# Interface chemistry of a minibinder for arsenate reductase

A binder for this site on a gammaproteobacterial arsenate reductase must cover a mixed surface: a nonpolar patch between a strand and a helix, bordered by acidic groups at one end and basic groups at the other. It has to bury the patch while accommodating charges that are costly to remove from water. The candidate is a 66-residue minibinder that approaches with two helices. Every structure and every effect on binding described here comes from computation, not from measurement.

Target sequence: METMRVLFLCTGNACRSQMAEGWARELAGDIIKIKSAGIEAHGQNTHAINVMNEVGIDISQQESIRINAEMLEWTDLLVTLCDNAEEQCPVISPHTMKLHLPLADPAKFRGTEEEVLAEFQEAREKVRQRVEYVIEQITASVKK

Starting binder sequence: NKGFTPEQLAELEEVAAEFRAAQNRFLEVLRNAGPDEEEKVIQAAGEPIRIFVYHKILYRRFKAQQ

This is the structural model for those sequences.
């Protein structure tokens, strides 16, 4: 059976979508093909890299990329993780479905170093929940 | 248009419309959810995801018949 292609999209491709790519590769490696992108390319966020490392997932080699037409054509399921990405997403191909699963941007949180770390740890787990459920539903449906 | 028959195109579009309707139902759940209802919201995404998978399987089946 042909592998599903999933793209995680947020505004900057620095935090949420990068963590989503990391979780998806860990949870579904050879079952689905995964990419992440942003409306803009803001570069990777060090806090996002660090909190993923805490759970044994190294995202430091992932690229921060602005979404483009080739990626859109490649995608079967486009998962948007913020309202801006949902609103600003380019026109998708007819074979592509778009699903909106937003969560708050941890990079916008202001606080002490400890509070910022906790915010990123929370975002990491919320991303895991979303990614894990999407993968579970795809996998269960494909087996039929 | 891409080698699909009119009947195949109509069926694909019907399923795509079902996906959009399911997504709208899900987005209403998301919009109305309280701060402690995150798991309920995530689980509500199941319906549009299942329709997406069905659409993809159908698309690939019709493509293979060309």
């Amino acid at each position: 059976m042909e592998t599903m292609r999933v793209l995680f999209l947020c505004t900057g491709n620095a935090c949420r979508s990068q963590m989503a790519e990391g979780w998806a590769r860990e949870l579904a490696g050879d079952i689905i093909k995964i990419k992440s992108a942003g409306i803009e390319a803001h570069g990777q966020n060090t806090h996002a890299i660090n909190v993923m490392n805490e759970v044994g997932i190294d995202i430091s080699q992932q690229e921060s990329i602005r979404i483009n037409a080739e990626m859109l054509e490649w995608t079967d399921l486009l998962v948007t993780l913020c309202d801006n990405a949902e609103e600003q997403c380019p026109v998708i191909s007819p074979h592509t479905m778009k699903l909106h699963l937003p969560l708050a941007d941890p990079a916008k949180f202001r606080g002490t170093e400890e509070e910022v770390l906790a915010e990123f740890q929370e975002a990491r787990e919320k991303v895991r929940q979303r990614v894990e459920y999407v993968i579970e539903q795809i996998t269960a449906s494909v087996k039929k | 248009n891409k080698g699909f028959t009119p009947e195949q195109l109509a069926e694909l579009e019907e399923v795509a419309a079902e996906f959009r309707a399911a997504q709208n139902r899900f987005l209403e759940v998301l919009r109305n959810a309280g701060p402690d209802e995150e798991e309920k919201v995530i689980q509500a995404a199941g319906e549009p995801i299942r329709i997406f998978v069905y659409h993809k399987i159908l698309y690939r089946r019709f493509k293979a018949q060309q």

Each step edits the reference, meaning the best design so far, and is judged against it. The starting binder is the first reference.

1. The binder's phenylalanine 26 is changed to leucine and glutamate 38 to methionine. Phe26, on the first helix, rests on target Leu99 and Leu101, while Glu38, on the second, forms salt bridges with target Lys126 and Arg130. The pair is predicted to weaken binding greatly and is dropped. No reliable pose emerges. A smaller nonpolar surface and a lost charge are both plausible causes, and this step cannot separate them.

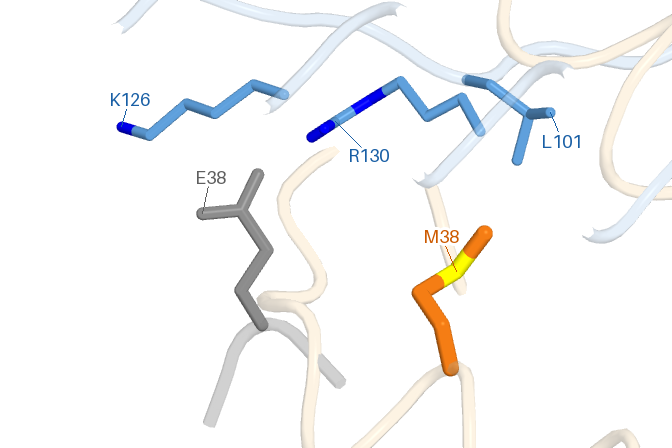
Glutamate 38 to methionine, laid onto the reference pose near target Leu101, Lys126 and Arg130, with the old side chain gray, the new one orange and target residues blue. Only one of the repeated predictions is pictured each time, with dashes for its possible hydrogen bonds; the text counts only contacts that most of the models share.

2. Glutamine 23, which reaches from the first helix to hydrogen-bond with the backbone of target Lys98, becomes methionine. Predicted binding weakens sharply, so the reference stands. Met23 finds no stable partner and the binder shifts: its Arg20 engages target Pro94, His95 and Met97, while its Phe19, Phe26 and Leu30 lose packing. In this background, the hydrogen bond may help to position the first helix.

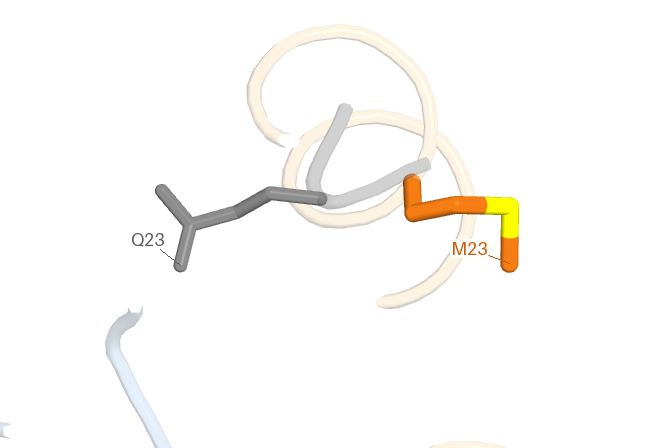
Glutamine 23 to methionine, with the old binder laid onto the new pose and no target residue near enough to be drawn.

3. The edit is glutamine 43 to tryptophan, in the second helix, where Gln43 lies against target Tyr133 and hydrogen-bonds to it through the binder's backbone. A large weakening of binding is predicted, and Gln43 stays. The variant cannot be placed with confidence. Since tryptophan has the same backbone groups, the likelier difficulty is fitting its bulky ring beside the tyrosine.

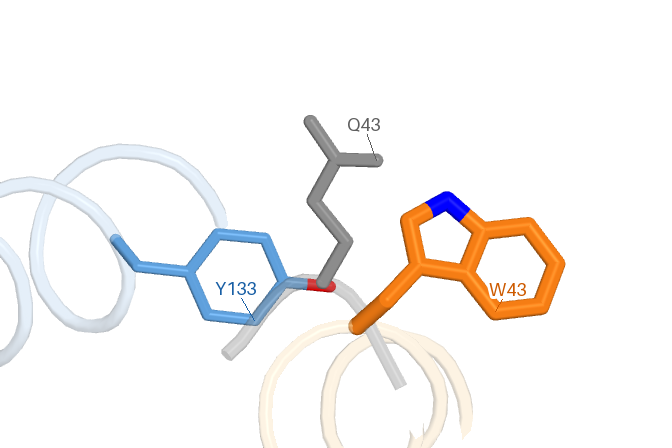
Glutamine 43 to tryptophan, beside target Tyr133.

4. Glutamate 38 to aspartate is combined with tyrosine 59 to lysine. The binder's Glu38 pairs with target Lys126 and Arg130, and its Tyr59, late in the second helix, leans on target His95. Together the edits are predicted to weaken binding severely, and they are set aside. No dependable pose results. One edit shortens an acid and the other trades a ring for a flexible cation, but this step alone cannot assign the loss.

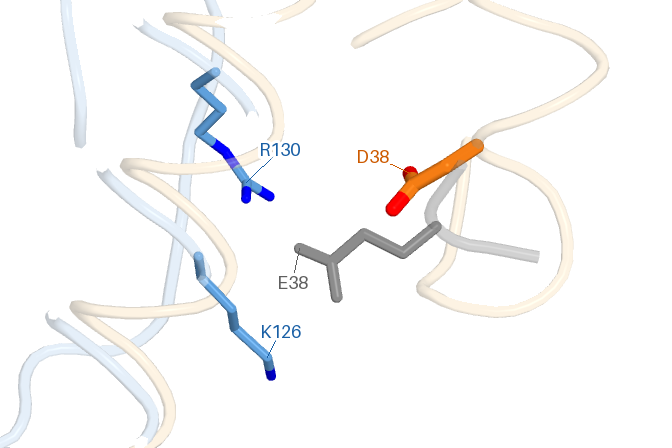
Glutamate 38 to aspartate, laid onto the reference pose near target Lys126 and Arg130.

5. Glutamine 43, the neighbour of target Tyr133, becomes tyrosine, and arginine 60 becomes glutamate. The binder's Arg60 forms salt bridges with target Glu2 and Asp76 and hydrogen-bonds to the backbone of Glu2 and Thr3. Binding is predicted to weaken greatly, and neither edit is kept. The placement is uncertain. Glu60 would bring like charges together and Tyr43 could crowd its neighbour, so either may contribute.

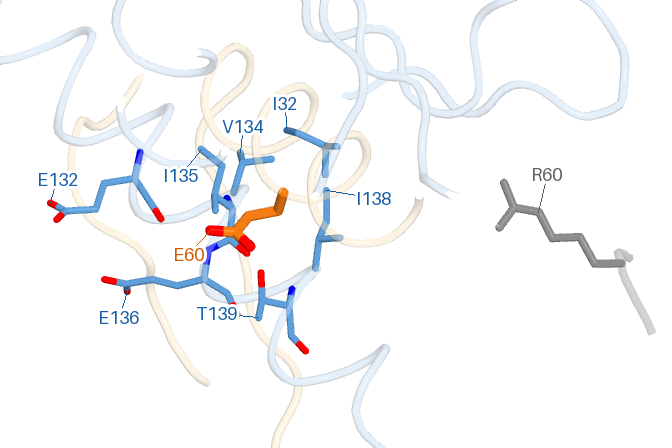
Arginine 60 to glutamate, laid onto the reference pose, with target Ile32, Glu132, Val134, Ile135, Glu136, Ile138 and Thr139 drawn.

6. Proline 35 is changed to glutamate and glycine 46 to leucine. Pro35 sits in a binder loop without lasting target contact, and Gly46, in the second helix, just grazes target Tyr133 and Gln137. The prediction is for much weaker binding, leaving the reference in place. No trustworthy pose is found. Leucine may need room that glycine does not where the helices meet, although that edit is not tested alone.

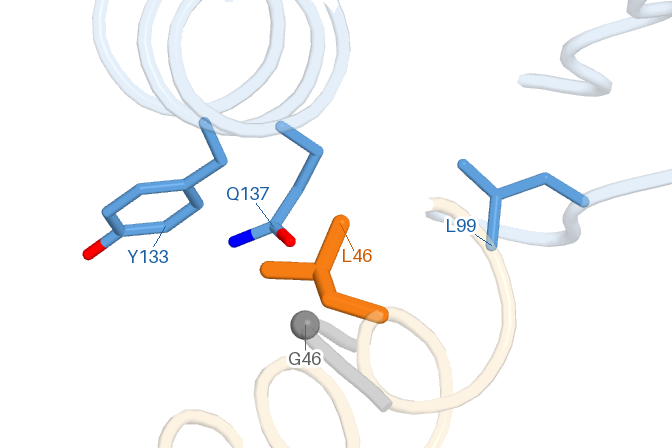
Glycine 46 to leucine, near target Leu99, Tyr133 and Gln137.

7. Glutamate 38, the binder's partner for target Lys126 and Arg130, is changed to glutamine. This is predicted to weaken binding greatly and is rejected. The complex no longer has a well-defined arrangement. Glutamine nearly matches glutamate in size and shape but is neutral, which suggests that negative charge matters opposite these basic residues.

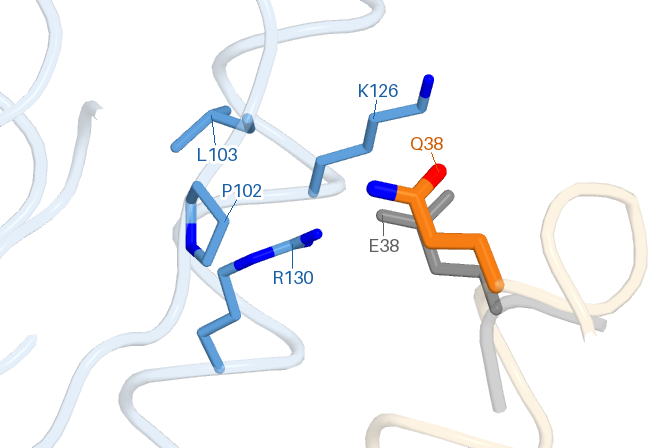
Glutamate 38 to glutamine, laid onto the reference pose near target Pro102, Leu103, Lys126 and Arg130.

8. Isoleucine 49 becomes proline. From the middle of the second helix, Ile49 packs against target Leu99, Val134 and Gln137. Predicted binding is far weaker, and the isoleucine is retained. The variant has no convincing pose. Proline offers less nonpolar reach and lacks the backbone NH of a regular helix, so it probably disturbs both packing and local structure, especially directly after the binder's Pro48.

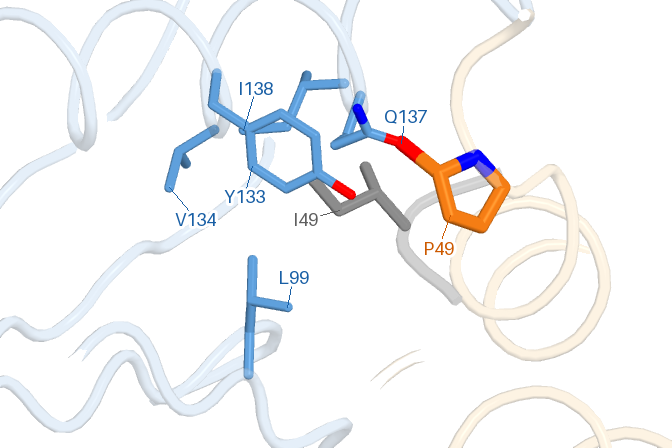
Isoleucine 49 to proline, among target Leu99, Tyr133, Val134, Gln137 and Ile138.

9. The same isoleucine 49, seated on target Leu99, Val134 and Gln137, is changed to methionine. The edit is predicted to weaken binding and is not adopted. Met49 keeps those neighbours and also reaches target Leu77 and Ile138, while the backbone of the binder's Gly46 gains a hydrogen bond to target Tyr133. These added contacts do not explain the loss. Possibly the compact, branched isoleucine fits better than a flexible chain that must become ordered on binding.

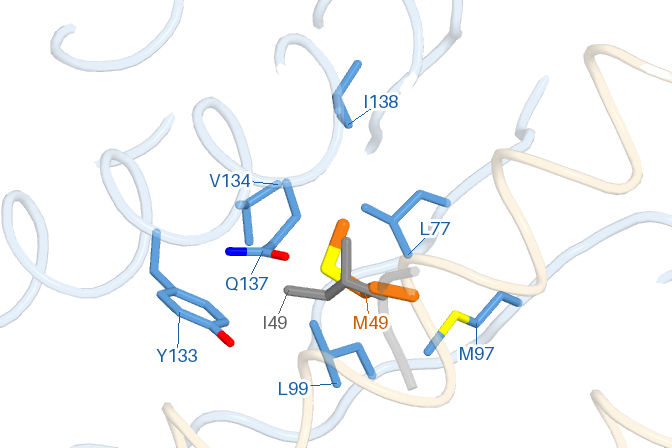
Isoleucine 49 to methionine, among target Leu77, Met97, Leu99, Tyr133, Val134, Gln137 and Ile138.

10. Isoleucine 42 and phenylalanine 52, both in the second helix, each become leucine. Ile42 touches target Gln129, Arg130 and Tyr133, and Phe52 lies among target Met4, Asp76, Leu77, Met97 and Ile138. Weaker binding is predicted, so the reference is unchanged. Leu42 adds a contact with target Leu101, whereas Leu52 loses Asp76 and Ile138. An underfilled pocket around position 52 is a reasonable explanation, though a contribution from Leu42 cannot be excluded.

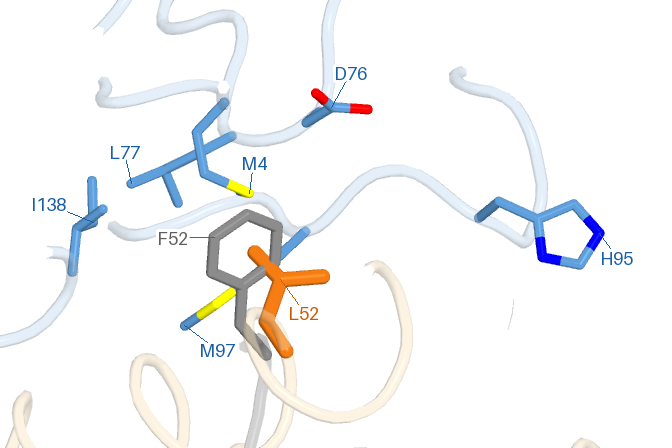
Phenylalanine 52 to leucine, among target Met4, Asp76, Leu77, His95, Met97 and Ile138.

11. Phenylalanine 19 to leucine accompanies arginine 60 to isoleucine. The binder's Phe19, on the first helix, covers target Met97, and its Arg60 engages target Glu2, Thr3 and Asp76. The combination is predicted to weaken binding markedly and is discarded. No pose is well supported. Isoleucine can supply neither arginine's salt bridges nor its side-chain hydrogen bonds, making it the likelier cause, though the effects are not separated.

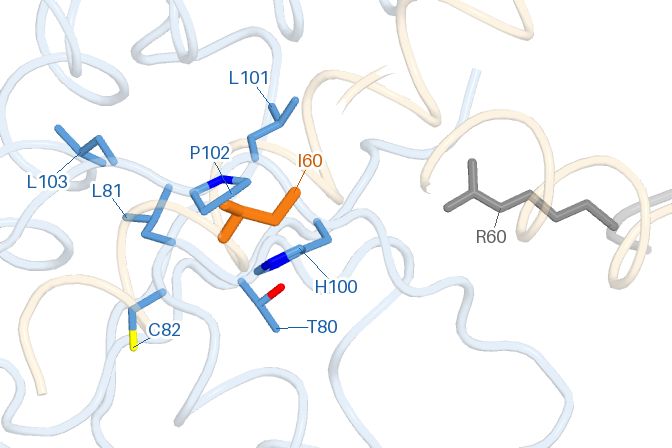
Arginine 60 to isoleucine, laid onto the reference pose, with target Thr80, Leu81, Cys82, His100, Leu101, Pro102 and Leu103 drawn.

12. Glutamate 38 becomes tyrosine and isoleucine 49 becomes proline, at the binder positions facing target Lys126 and Arg130 and target Leu99, Val134 and Gln137, respectively. Binding is predicted to weaken drastically, and the reference holds. The pose is unresolved. Pro49 alone gives the same outcome in step 8, so little can be learned about Tyr38.

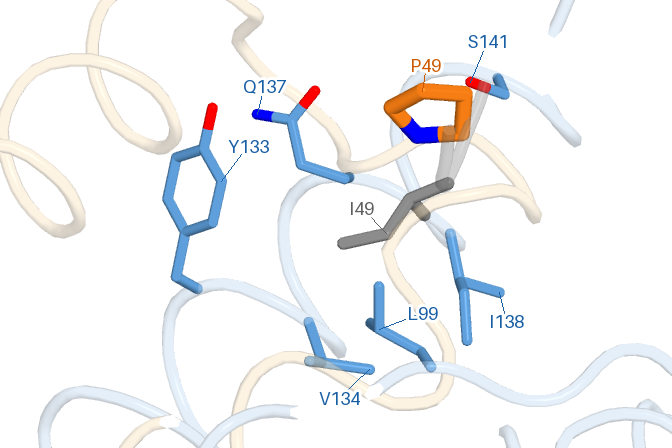
Isoleucine 49 to proline, laid onto the reference pose near target Leu99, Tyr133, Val134, Gln137, Ile138 and Ser141.

13. Lysine 56 is changed to glutamine. Lys56, in the second helix, touches target Met4 and forms a salt bridge with target Asp76. The edit is predicted to leave binding essentially unchanged, and the reference keeps its lysine. Gln56 still contacts both residues and hydrogen-bonds to the backbone of target His95. That bond may offset the lost salt bridge, particularly as the binder's Arg60 also pairs with Asp76 in the reference.

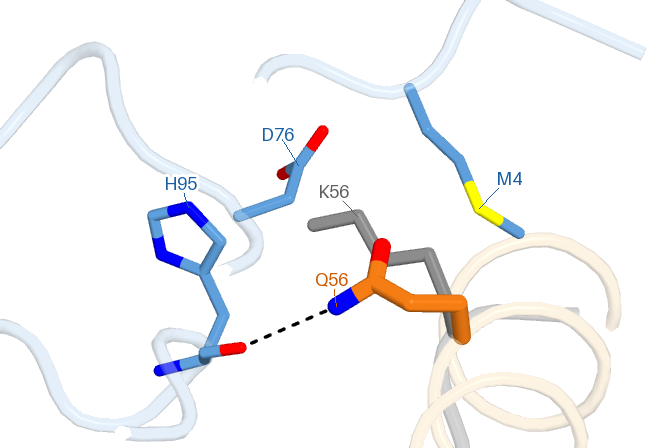
Lysine 56 to glutamine, near target Met4, Asp76 and His95.

14. Glutamate 38 and isoleucine 42 each become phenylalanine. A turn apart on the binder's second helix, they face target Lys126 and Arg130 and target Gln129, Arg130 and Tyr133, respectively. A steep weakening of binding is predicted, and both edits are abandoned. No credible placement is obtained. The lost charge could suffice, as step 7 suggests, and the adjacent rings may also crowd the target helix.

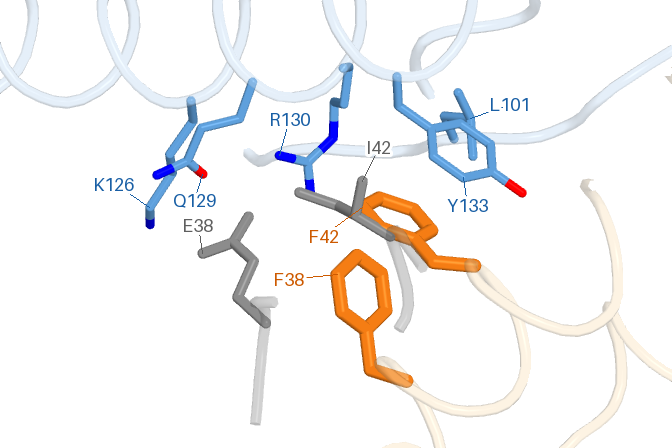
Isoleucine 42 and glutamate 38 to phenylalanine, near target Leu101, Lys126, Gln129, Arg130 and Tyr133.

15. Glutamate 38 is changed to asparagine and phenylalanine 52 to tyrosine. Glu38 pairs with target Lys126 and Arg130, and Phe52 occupies the pocket around target Met4, Leu77, Met97 and Ile138. The pair is predicted to weaken binding and is not carried forward. Asn38 hydrogen-bonds to target Gln129 and Arg130, while Tyr52 bonds to the backbone of target Asp76 but loses Leu77 and Ile138. The new hydrogen bonds apparently do not repay the combined loss of charge pairing and nonpolar packing.

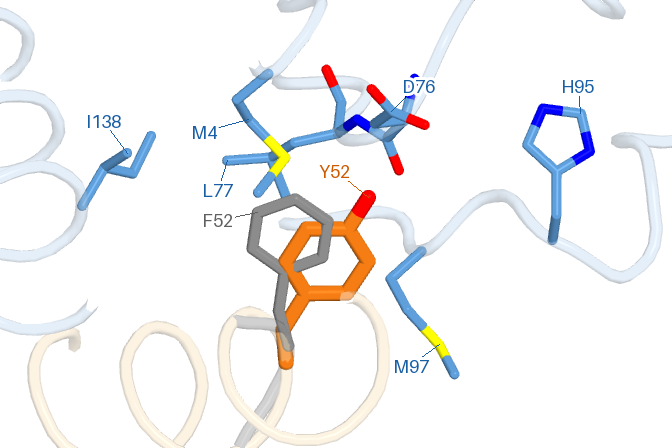
Phenylalanine 52 to tyrosine, among target Met4, Asp76, Leu77, His95, Met97 and Ile138.

16. Glutamate 38, which bridges target Lys126 and Arg130, is changed to aspartate with no accompanying edit. This is predicted to strengthen binding, and the variant becomes the reference. Asp38 retains only the salt bridge with Arg130. The contacts do not account for the gain, although a shorter acid may hold its charge in place with less loss of flexibility. The result also points to Lys59 as the liability in step 4, at least in that combination.

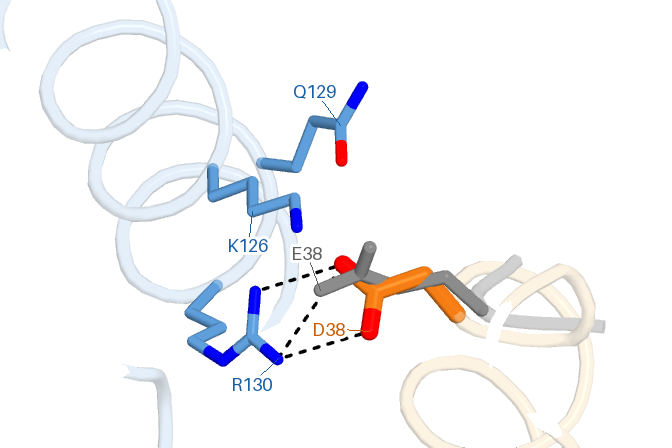
Glutamate 38 to aspartate, near target Lys126, Gln129 and Arg130.

17. With Asp38 in place, glutamine 23 becomes methionine and lysine 56 becomes glutamine. The binder's Gln23 bonds to the backbone of target Lys98, and its Lys56 touches target Met4, pairs with Asp76 and now bonds to the backbone of His95. Binding is predicted to strengthen, and both edits enter the reference. Met23 settles against target Met97, while Gln56 only brushes Asp76 and His95. The new nonpolar contact may help, but neither edit improved the starting design alone (steps 2 and 13), so the benefit seems to depend on their pairing or on Asp38.

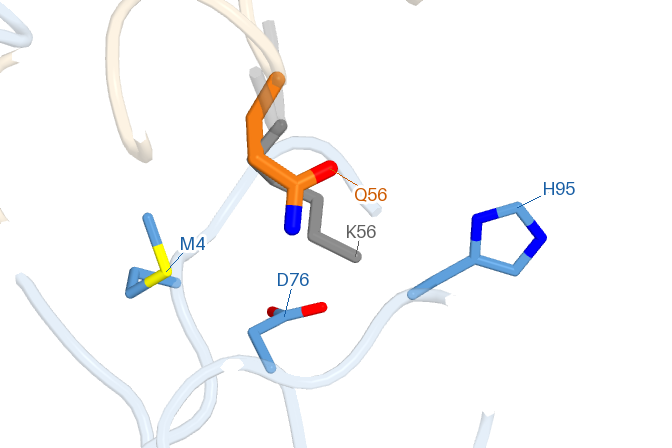
Lysine 56 to glutamine, with target Met4, Asp76 and His95 drawn.

18. Phenylalanine 19 to valine is combined with proline 35 to glutamate. The binder's Phe19 rests on target Met97, and its Pro35 has no regular partner. Predicted binding strengthens, giving a new reference with both edits. Val19 scarcely reaches Met97 and Glu35 makes no persistent contact. Elsewhere, the binder's Met23 gains target Leu99, Gln56 packs against target Met4, and Arg60 bonds to the backbone of target Thr3 while losing its packing on Glu2. The gain may therefore be an indirect settling of the interface, attributable to neither edit alone.

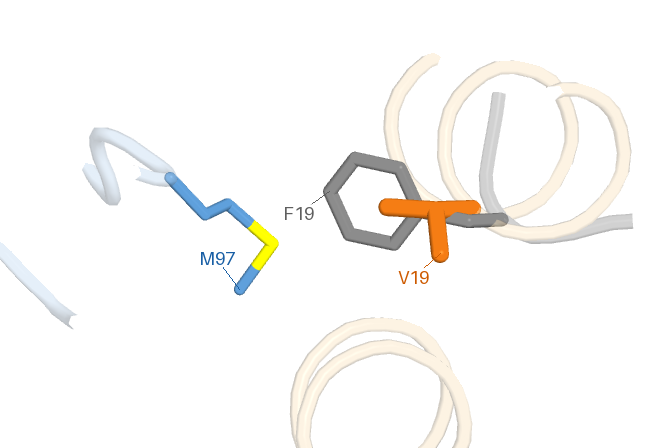
Phenylalanine 19 to valine, beside target Met97.

19. Phenylalanine 26 becomes arginine and phenylalanine 52 becomes valine. The binder's Phe26 covers target Leu99 and Leu101, and its Phe52 now touches target Met4, Asp76, Thr96 and Met97. The edits are predicted to weaken binding greatly and are rejected. Arg26 keeps Leu99 and bonds to the backbone of target His100 but loses Leu101, while Val52 retains only Met97. The binder's Met23, Leu30 and Pro48 also lose packing, despite gains at Val19, Ile49 and His55. Removing both rings probably leaves the nonpolar surface poorly covered.

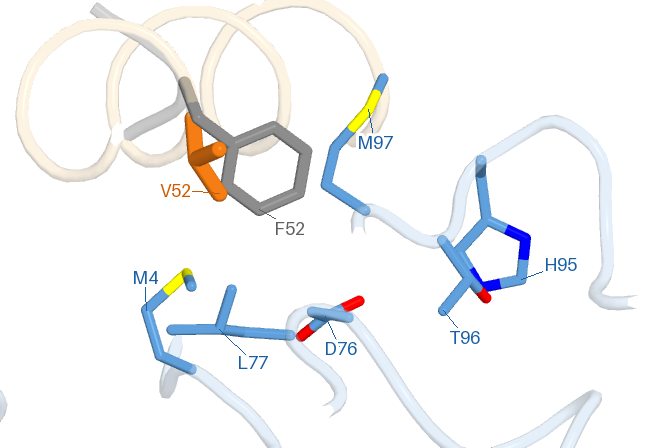
Phenylalanine 52 to valine, among target Met4, Asp76, Leu77, His95, Thr96 and Met97.

The best design overall comes from step 18 and carries Val19, Met23, Glu35, Asp38 and Gln56. It is predicted to bind far more strongly than the starting design, with a confidently modelled interface.

Final binder sequence: NKGFTPEQLAELEEVAAEVRAAMNRFLEVLRNAGEDEDEKVIQAAGEPIRIFVYHQILYRRFKAQQ

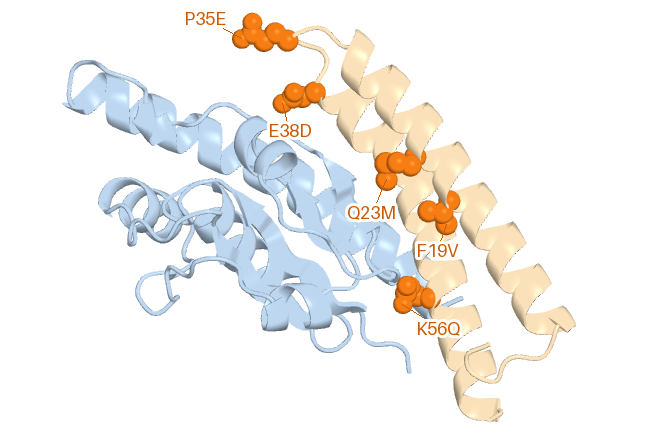
The final complex, with the target pale blue, the binder pale orange and the side chains that differ from the start shown as orange spheres.

For this target, the predictions favor a nonpolar centre with complementary charges at its ends. The centre is carried by the binder's Ile49 against target Leu99 and Val134, Phe52 against Met4 and Met97, and Phe26 against Leu99 and Leu101, supported by the binder's Leu30, Ile42 and Val53. Isoleucine is preferred to methionine at position 49. Every replacement of Phe26 or Phe52 fares worse, though always alongside another edit.

At the ends, the predictions favor an acid at binder position 38, preferably aspartate, facing target Arg130, and probably arginine at 60, facing target Asp76. Position 56 accepts a neutral amide, position 19 needs no aromatic ring, and methionine at 23 is favored only in the edited background.

The changes to avoid are neutralising position 38, placing proline at 49 and putting tryptophan at 43, beside target Tyr133. On evidence from paired edits, bulk at 46 and lysine in place of Tyr59 are also suspect. Additional contacts do not by themselves mean stronger predicted binding, and an edit needs to be judged in the background that will carry it.